A loop tryptophan, together with a phenylalanine and a tyrosine on the strands, marks a hydrophobic site flanked by glutamates. The target is a large polyvalent protein associated domain-containing protein from Pseudomonadota, possibly just one domain of it, and the binder is an antibody Fv.

Target sequence: MSSIGIIFRENRQLKELPEDWIPTPLGTRQKVCEIVGDIMRTVPSGRLALTVTVEGEDESLDPRTISVSGVWGDAEMMVIRALCLAFDGRFYDAETAEFIEL

Starting binder: VH: EVQLLESGGGLVQPGGSLRLSCAASGFTRGINMESWVRQAPGKGLEWVSSIINGLGVTYYADSVKGRFTISRDNSKNTLYLQMNSLRAEDTAVYYCARKPNSSTNSLFSLTVWGQGTTVTVSS VL: QAVLTQPASLSASPGASASLTCTLRSGINVGDYSIYWYQQKPGSPPQYLLRYYSDSNKQQGSGVPSRFSGSKDASANAGILLISGLQSEDEADYYCMIAHNTNLVFGGGTKLTVL

In silico complex, binder last:
């Protein structure tokens, strides 16, 4: 399965989200980048069909989302699960327009 | 029923700037993806940029990175494309497209299209 | 080195079937992607037809006739749009698309002529 996926904090169903909703911050940018970097270092270099980005155009603001793109098989899903656990986040798959249970 | 209306196209010199708008009728809830897709005269479709509404995640084609900026004003339900450093090869009809959020379709299922706005980059 | 390649044109007779191909470049596998299909008539914006990932994971666009269907040919690394029972109104340009990395990528399009 190939697509774009987003990790963010939200415990409500997507239908319950208000207009102009945005997710809550994941933490300071320094801490979020540190945690993502630590998780990505546990994976053999060049073996992962996944790109992970800490989002936010205004780098002075705390990031609210982590985006992933690529093809996710078993190894990629383990990384996505680790990211979700680290940030108490859920994985939204743009292809299915749903959260994926991990 | 969502309808999309593009505006802001025109004639511009190379190196110039334009800002395109796409006004949507009807509000969407939750997560949606809105896109700009262009078509040069007599040519095929070329994706330009997308934003995932609600999450603020943006994507750009390599040909426009660093020159174009996609953004959204949720209070006006309007999508924008700021185009800077325009080149002759940016000449095209620019469409906005989206998926309704109440559908079971993928976010990439661009089911609603505007009529397009024409950008001409010529000296 | 286009990501998606489509033949420039295809002709078929009314009542026949047309099989439009969308070939992925080497290094990416059609089995990993949903293939999105769009129809465009002259002077009009594109219209969404359908998406195909697998027989259990596909979606027909609203109001799109069932004679339009998607499939894949794994040995050719290609998505396929099948149009059966061709009608004159099916004469149009057809584009495939995939979401590849952070890009939405269109094929070059196929002009279908119904003779």
């Amino acid at each position: 399965m190939s697509s774009i996926g987003i990790i963010f904090r939200e415990n409500r169903q997507l239908k319950e989200l208000p207009e102009d909703w945005i997710p809550t911050p994941l933490g300071t940018r320094q801490k979020v980048c540190e945690i993502v970097g630590d998780i990505m270092r546990t994976v053999p270099s060049g073996r992962l069909a996944l790109t992970v980005t800490v989002e936010g155009e205004d780098e002075s603001l705390d990031p609210r989302t982590i985006s992933v793109s690529g093809v996710w098989g078993d190894a990629e899903m383990m990384v996505i699960r680790a990211l979700c656990l680290a940030f108490d986040g859920r994985f939204y798959d743009a292809e299915t327009a749903e959260f994926i249970e991990l | 029923e969502v309808q999309l209306l593009e505006s802001g196209g025109g004639l511009v010199q190379p190196g110039g700037s334009l800002r395109l708008s796409c006004a949507a009728s009807g509000f969407t809830r939750g997560i949606n993806m809105e896109s700009w897709v262009r078509q040069a005269p007599g040519k095929g479709l070329e994706w330009v940029s997308s934003i995932i509404n609600g999450l603020g995640v943006t994507y750009y084609a390599d040909s426009v990175k660093g020159r174009f900026t996609i953004s959204r004003d949720n209070s006006k339900n309007t999508l924008y494309l700021q185009m800077n450093s325009l080149r002759a090869e940016d000449t095209a009809v620019y469409y906005c497209a989206r998926k309704p959020n109440s559908s079971t379709n993928s976010l990439f299922s661009l089911t609603v299209w505007g009529q397009g706005t024409t950008v001409t980059v010529s000296s | 080195q286009a990501v998606l390649t489509q033949p420039a044109s295809l002709s078929a007779s009314p009542g026949a079937s047309a099989s439009l191909t969308c070939t992925l470049r080497s290094g990416i596998n059609v089995g990993d992607y949903s293939i999105y299909w769009y129809q465009q008539k002259p002077g009009s914006p594109p219209q969404y037809l359908l998406r195909y990932y697998s027989d259990s994971n596909k979606q027909q666009g609203s109001g799109v006739p069932s004679r339009f269907s998607g499939s894949k040919d794994a040995s050719a690394n290609a998505g396929i749009l099948l149009i059966s029972g061709l009608q004159s109104e099916d004469e149009a340009d057809y584009y495939c698309m995939i979401a590849h990395n952070t890009n939405l990528v269109f094929g070059g399009g196929t002009k279908l002529t119904v003779l």

All structures and binding effects here are computed rather than measured, and may be mistaken. Numbering is sequential along each chain. Binder residues carry VH or VL, and each mutant is made from and compared with the incumbent, the best design so far.

At the start, VH Ile31 and Leu55 rest against target Phe8 and Trp21. VH Leu107 and Phe108 gather around target Ala94, while VL Ser34 and Tyr36 hydrogen-bond to target Glu95.

Q: With VL Y53F and N57D, does the binder become less sticky toward the target?

A: No, it is predicted to be about equally sticky. In CDR-L2, VL Phe53 lies against target Met1 as the tyrosine does, suggesting that the hydroxyl is dispensable. VL position 57 only grazes that methionine with either side chain. The starting design remains the incumbent.

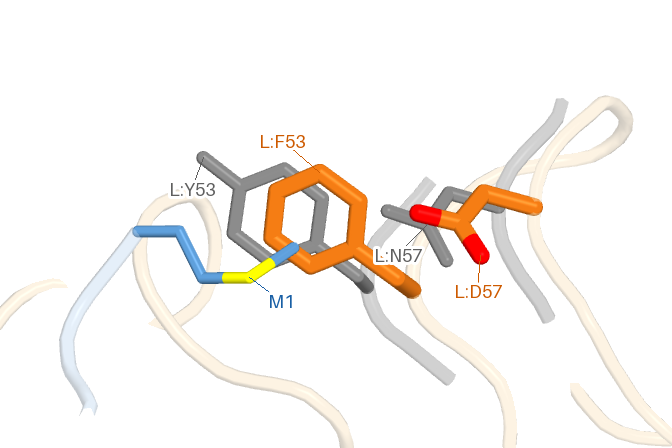
VL Y53F and N57D beside target Met1, with old side chains gray, new ones orange and target residues blue. Throughout, dashed lines are the polar contacts of just the one model drawn; a bond that most other predictions lack is treated as absent in the text.

Q: Should VH N53D and G54K be avoided?

A: No, they boost predicted binding, and both are carried forward. In CDR-H2, VH Gly54 only brushes the target loop from Trp21 to Pro23. Lysine lies against Trp21 and hydrogen-bonds to the target backbone at Glu19 and Trp21. Its long hydrocarbon stem suits an aromatic ring, and its amine suits backbone carbonyls. VH position 53 makes no lasting contact, so lysine is the likelier contributor, though this mutant cannot separate them.

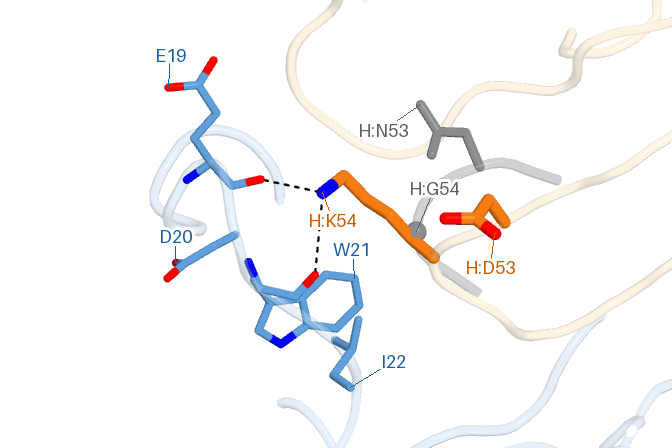
VH G54K and N53D with target Glu19, Asp20, Trp21 and Ile22.

Q: Would you expect VH P100D with VL S34P, N101G and T102D to destabilise the complex?

A: No, the complex is predicted to be stabilised, and this becomes the incumbent. VL Pro34 gives up serine's hydrogen bond to target Glu95 but stays against it. VL Gly101 gains a backbone hydrogen bond to target Ser3, perhaps because glycine lets CDR-L3 adjust. VH position 100 stays off the target and VL position 102 stays marginal. No single change can take the credit.

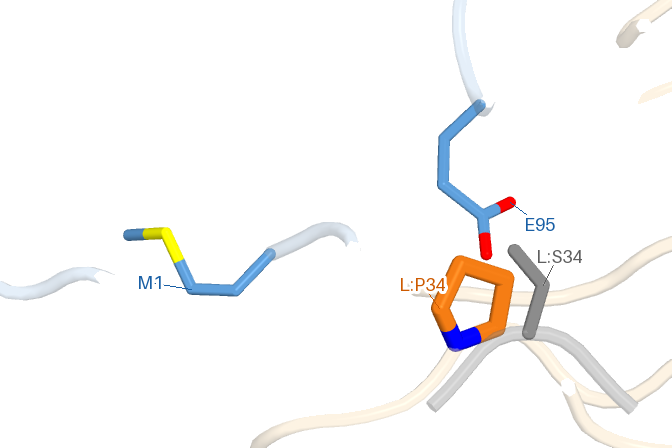
VL S34P with target Met1 and Glu95.

Q: For binding to the target, is VH N105K an upgrade or a downgrade?

A: A predicted upgrade, and it is kept. The CDR-H3 asparagine merely skims target Ala97, whereas the longer, positively charged lysine forms a salt bridge with target Glu98. The gain belongs to this lone change, and charge pairing is a plausible reason, although hydrophobic contacts also shift elsewhere.

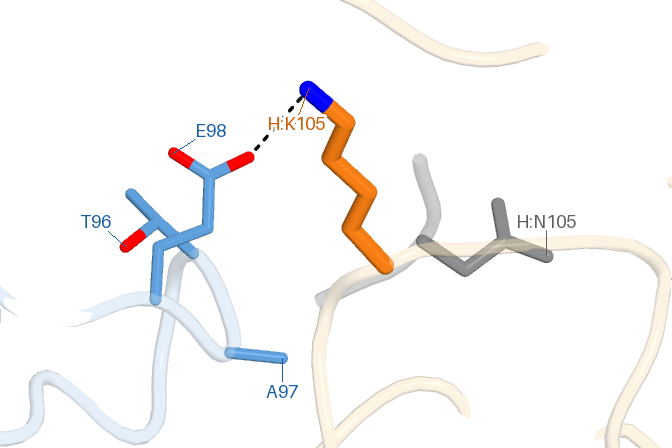
VH N105K with target Thr96, Ala97 and Glu98.

Q: What happens to binding when the binder carries VL A99V?

A: Predicted binding stays about level, and the incumbent stands. Valine adds contact with target Ser3 and Ile4, and its backbone hydrogen bond moves from Ser3 to Ser2. Losses elsewhere, including the hydrogen bond from VH Leu55 to target Thr65, may offset the extra packing.

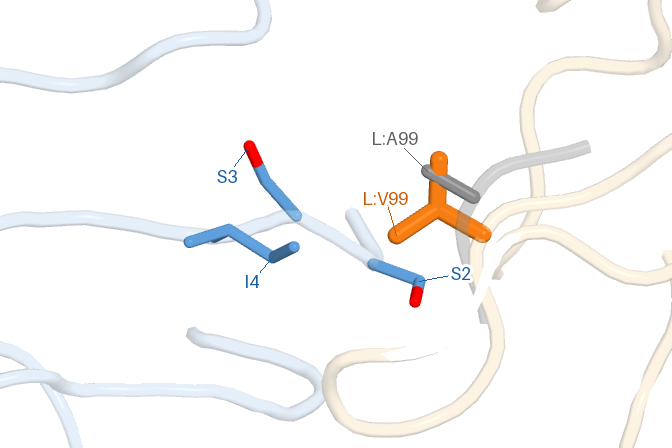
VL A99V with target Ser2, Ser3 and Ile4.

Q: Could VH K54G with VL P34S boost affinity for the target?

A: No, these reversions reduce predicted binding and are dropped. VL Ser34 recovers its hydrogen bond to target Glu95, but VH Gly54 loses lysine's hold on target Trp21 and the Glu19 backbone. This fits a useful role for the lysine, though removing the proline may also matter.

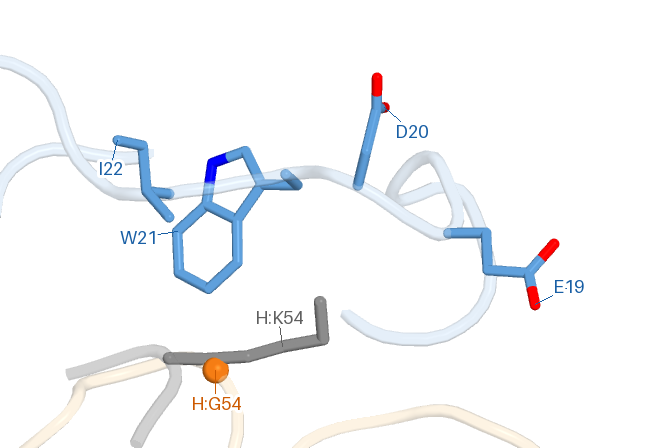
VH K54G with target Glu19, Asp20, Trp21 and Ile22.

Q: With VH R29P and F108H, does the binder become less sticky?

A: No, it is modelled as about equally sticky, so the incumbent stays. VH Pro29 replaces a salt bridge to target Glu19 with simple packing. VH His108 touches target Ile4, Ala94 and Glu95 as phenylalanine does, suggesting that another flat ring can serve. The bridge from VH Lys105 to target Glu98 also disappears, a warning against treating it as indispensable.

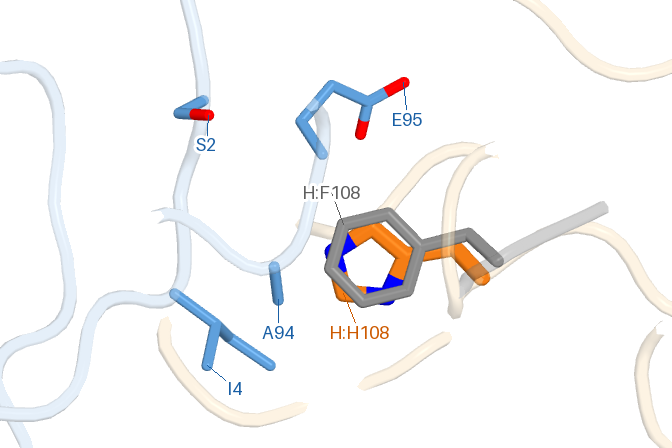
VH F108H with target Ser2, Ile4, Ala94 and Glu95.

Q: Should VH I31E and K105Y be avoided?

A: As a pair, yes: predicted binding drops sharply, and neither is kept. VH Ile31 nestles against target Trp21 and Tyr92, while glutamate leaves those rings and touches target Leu14. A carboxylate is probably costly in such greasy surroundings. VH Tyr105 also loses the bridge to target Glu98 and finds no stable partner, so the blame cannot be apportioned.

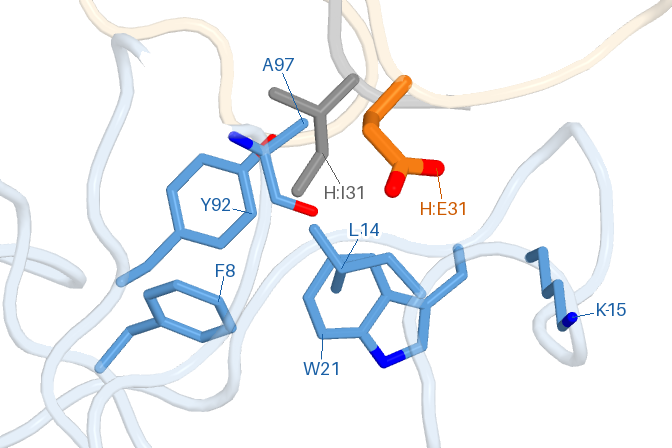
VH I31E with target Phe8, Leu14, Lys15, Trp21, Tyr92 and Ala97.

Q: Would you expect VH S102K to destabilise the complex?

A: No, computed stability stays about the same, and the incumbent remains. Neither serine nor lysine at this CDR-H3 position holds on to the target. Even at an acidic site, extra positive charge seems to offer little without a partner.

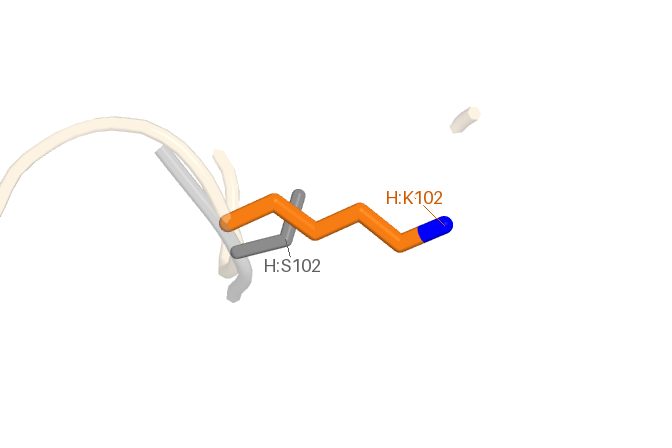
VH S102K, with no target residue near enough to draw.

Q: Is the mutant with VH T28P, K54R and N101P plus VL A99V an upgrade or a downgrade?

A: Neither; it is a predicted sideways move and is not adopted. VH Arg54 still leans on target Trp21, with its hydrogen bond going to the backbone of Pro18 instead of Glu19. Another long, positive side chain thus appears able to replace lysine. VH positions 28 and 101 remain out of steady contact, and VL Val99 again reaches target Ser3 and Ile4.

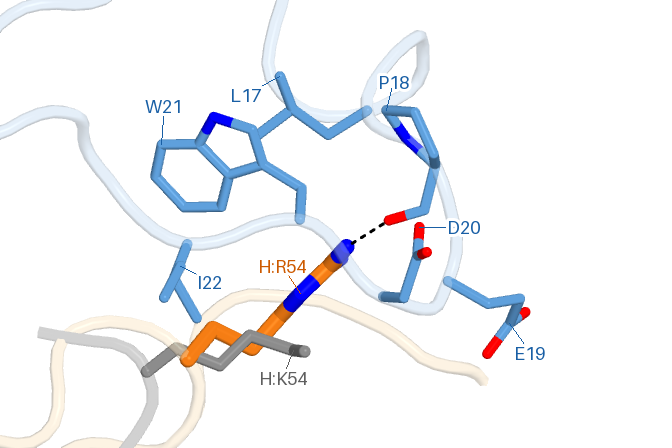
VH K54R with target residues Leu17 through Ile22.

Q: What happens to binding with VH K105H and F108Y plus VL P34F and R51N?

A: Binding is predicted to deteriorate, so the incumbent holds. VH Tyr108 adds a hydrogen bond to the target Ile4 backbone, and VL Phe34 spreads onto target Met1 and Thr96. However, VH His105, shorter than lysine and mostly uncharged, loses the bridge to target Glu98, and framework VL Asn51 loses arginine's faint contact with target Glu95. Removing positive charge near these glutamates may outweigh the new contacts.

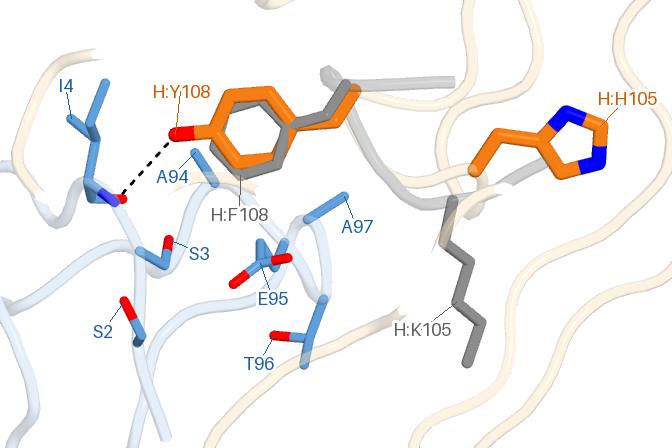
VH F108Y and K105H with target Ser2 through Ile4 and Ala94 through Ala97.

Q: Could VH R29Y and F108Y with VL H100Y and G101S boost affinity?

A: No, they reduce computed binding and are discarded. VH Tyr29 loses contact with target Glu19, and VL Ser101 lacks glycine's backbone hydrogen bond to target Ser3. Either loss could contribute. VL position 100 stays peripheral, and the hydrogen bond from VH Tyr108 to the target Ile4 backbone does not rescue the combination.

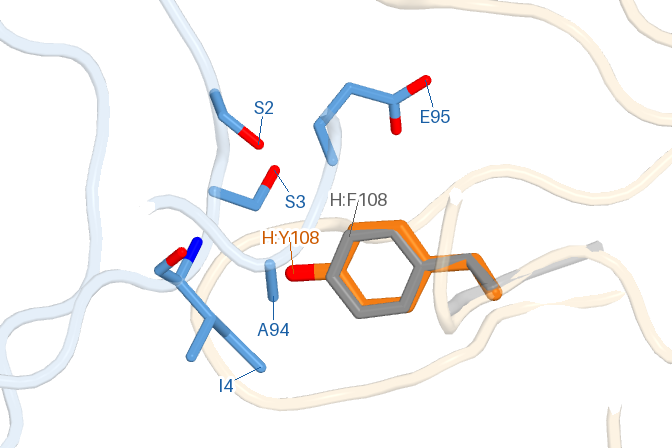
VH F108Y with target Ser2, Ser3, Ile4, Ala94 and Glu95.

Q: With VH V57R and VL P34K, does the binder become less sticky?

A: Yes, it is predicted to be less sticky, and the incumbent stays. VH Arg57 trades valine's contact with target Glu55 for contact with Ile6 and Ser67 and a hydrogen bond to Thr65. VL Lys34 touches target Glu95, as proline does, without forming a salt bridge. VL Ala99 and Gly101 lose their backbone hydrogen bonds to target Ser3, so the longer side chains may disturb how VL sits.

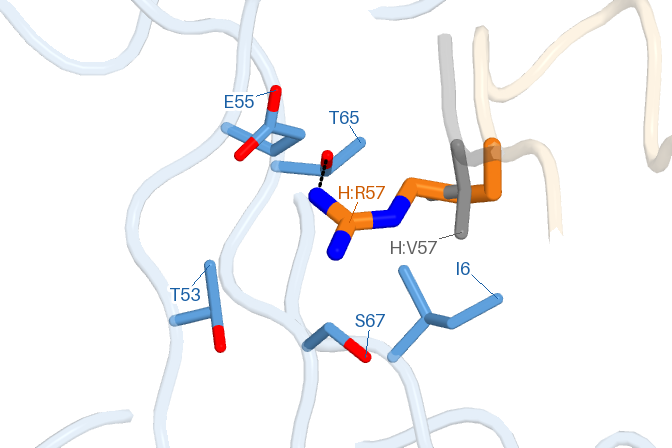
VH V57R with target Ile6, Thr53, Glu55, Thr65 and Ser67.

Q: Should VH R29E and K54A be avoided?

A: Together, yes: predicted binding drops, and they are left behind. VH Glu29 replaces the salt bridge with a like charge near target Glu19 and Asp20. VH Ala54 is too short to keep lysine's contacts with target Trp21 and the Glu19 backbone. Both repulsion and lost contact are plausible causes.

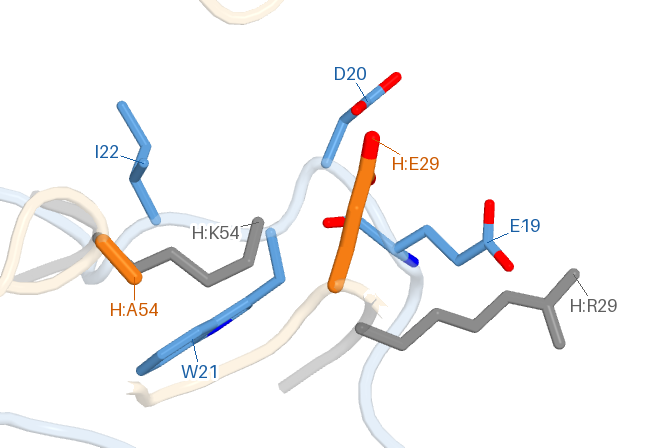
VH K54A and R29E with target Glu19, Asp20, Trp21 and Ile22.

Q: Would you expect VH R29Y and K54I to destabilise the complex?

A: Yes, the modelled complex is destabilised, and the incumbent remains. VH Ile54 still meets target Trp21, but its side chain cannot hydrogen-bond to the Glu19 backbone, suggesting that hydrophobic contact alone falls short. VH Tyr29 again loses target Glu19, however, and VH Ile31 slips off Trp21, so the cause may be shared.

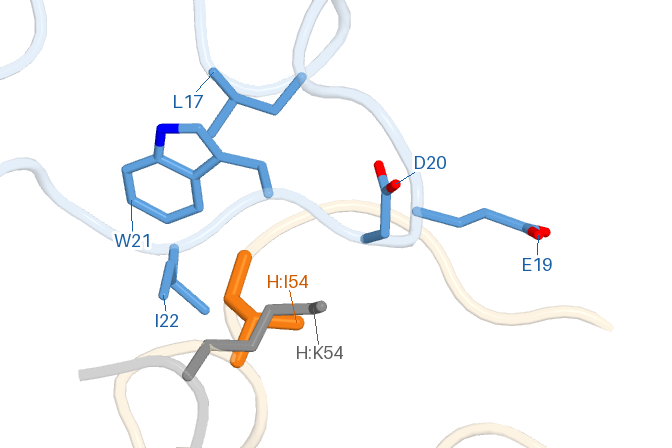
VH K54I with target Leu17, Glu19, Asp20, Trp21 and Ile22.

Q: Is VH R29P alone an upgrade or a downgrade?

A: Neither; predicted binding moves sideways, and arginine is retained. Proline rests against target Glu19 without the salt bridge, so that bridge appears dispensable. Its loss alone therefore probably does not explain the poorer mutants carrying tyrosine or glutamate here.

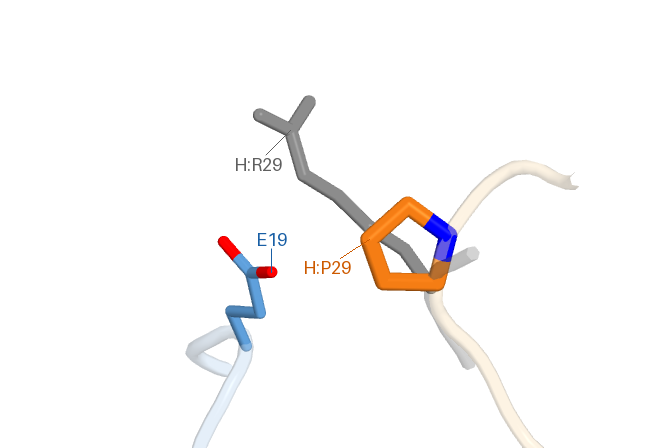
VH R29P with target Glu19.

The best design overall carries VH N53D, G54K, P100D and N105K with VL S34P, N101G and T102D. It is predicted to bind far better than the start, with a confidently modelled interface.

Final binder: VH: EVQLLESGGGLVQPGGSLRLSCAASGFTRGINMESWVRQAPGKGLEWVSSIIDKLGVTYYADSVKGRFTISRDNSKNTLYLQMNSLRAEDTAVYYCARKDNSSTKSLFSLTVWGQGTTVTVSS VL: QAVLTQPASLSASPGASASLTCTLRSGINVGDYPIYWYQQKPGSPPQYLLRYYSDSNKQQGSGVPSRFSGSKDASANAGILLISGLQSEDEADYYCMIAHGDNLVFGGGTKLTVL

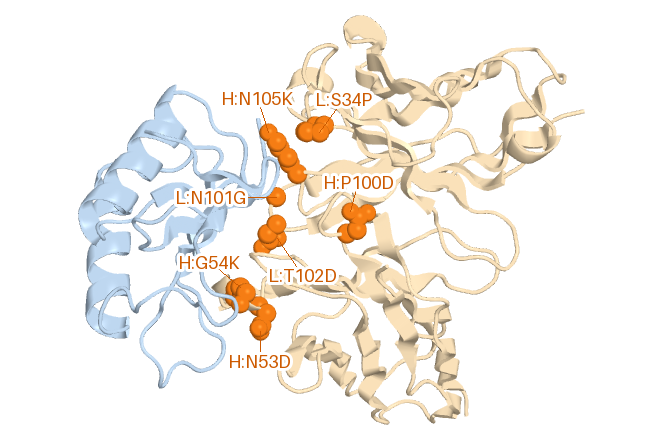
The whole final complex, with the target pale blue, the binder pale orange and side chains that differ from the start as orange spheres.

The predictions favor a hydrophobic centre, with VH Ile31 and Leu55 against target Trp21 and Tyr92, and VH Leu107 and a ring at VH position 108 around target Ala94. At the edges they favor long, positive side chains with partners in reach: lysine or arginine at VH position 54 for the Trp21 loop, and lysine at VH position 105 for target Glu98. In VL, the favored combination has Pro34 and Tyr36 at target Glu95, with small Ala99 and Gly101 offering their backbones to target Ser3.

The predictions disfavor mutants that put an acid at VH position 29 or 31, a tiny or purely hydrophobic residue at VH 54, a ring at VH 105, or bulky replacements at VH 57 and VL 34, though each warning comes from combined changes. Extra charge or contact is not enough in itself, and seems most useful where it meets a suitable target group and preserves the surrounding fit.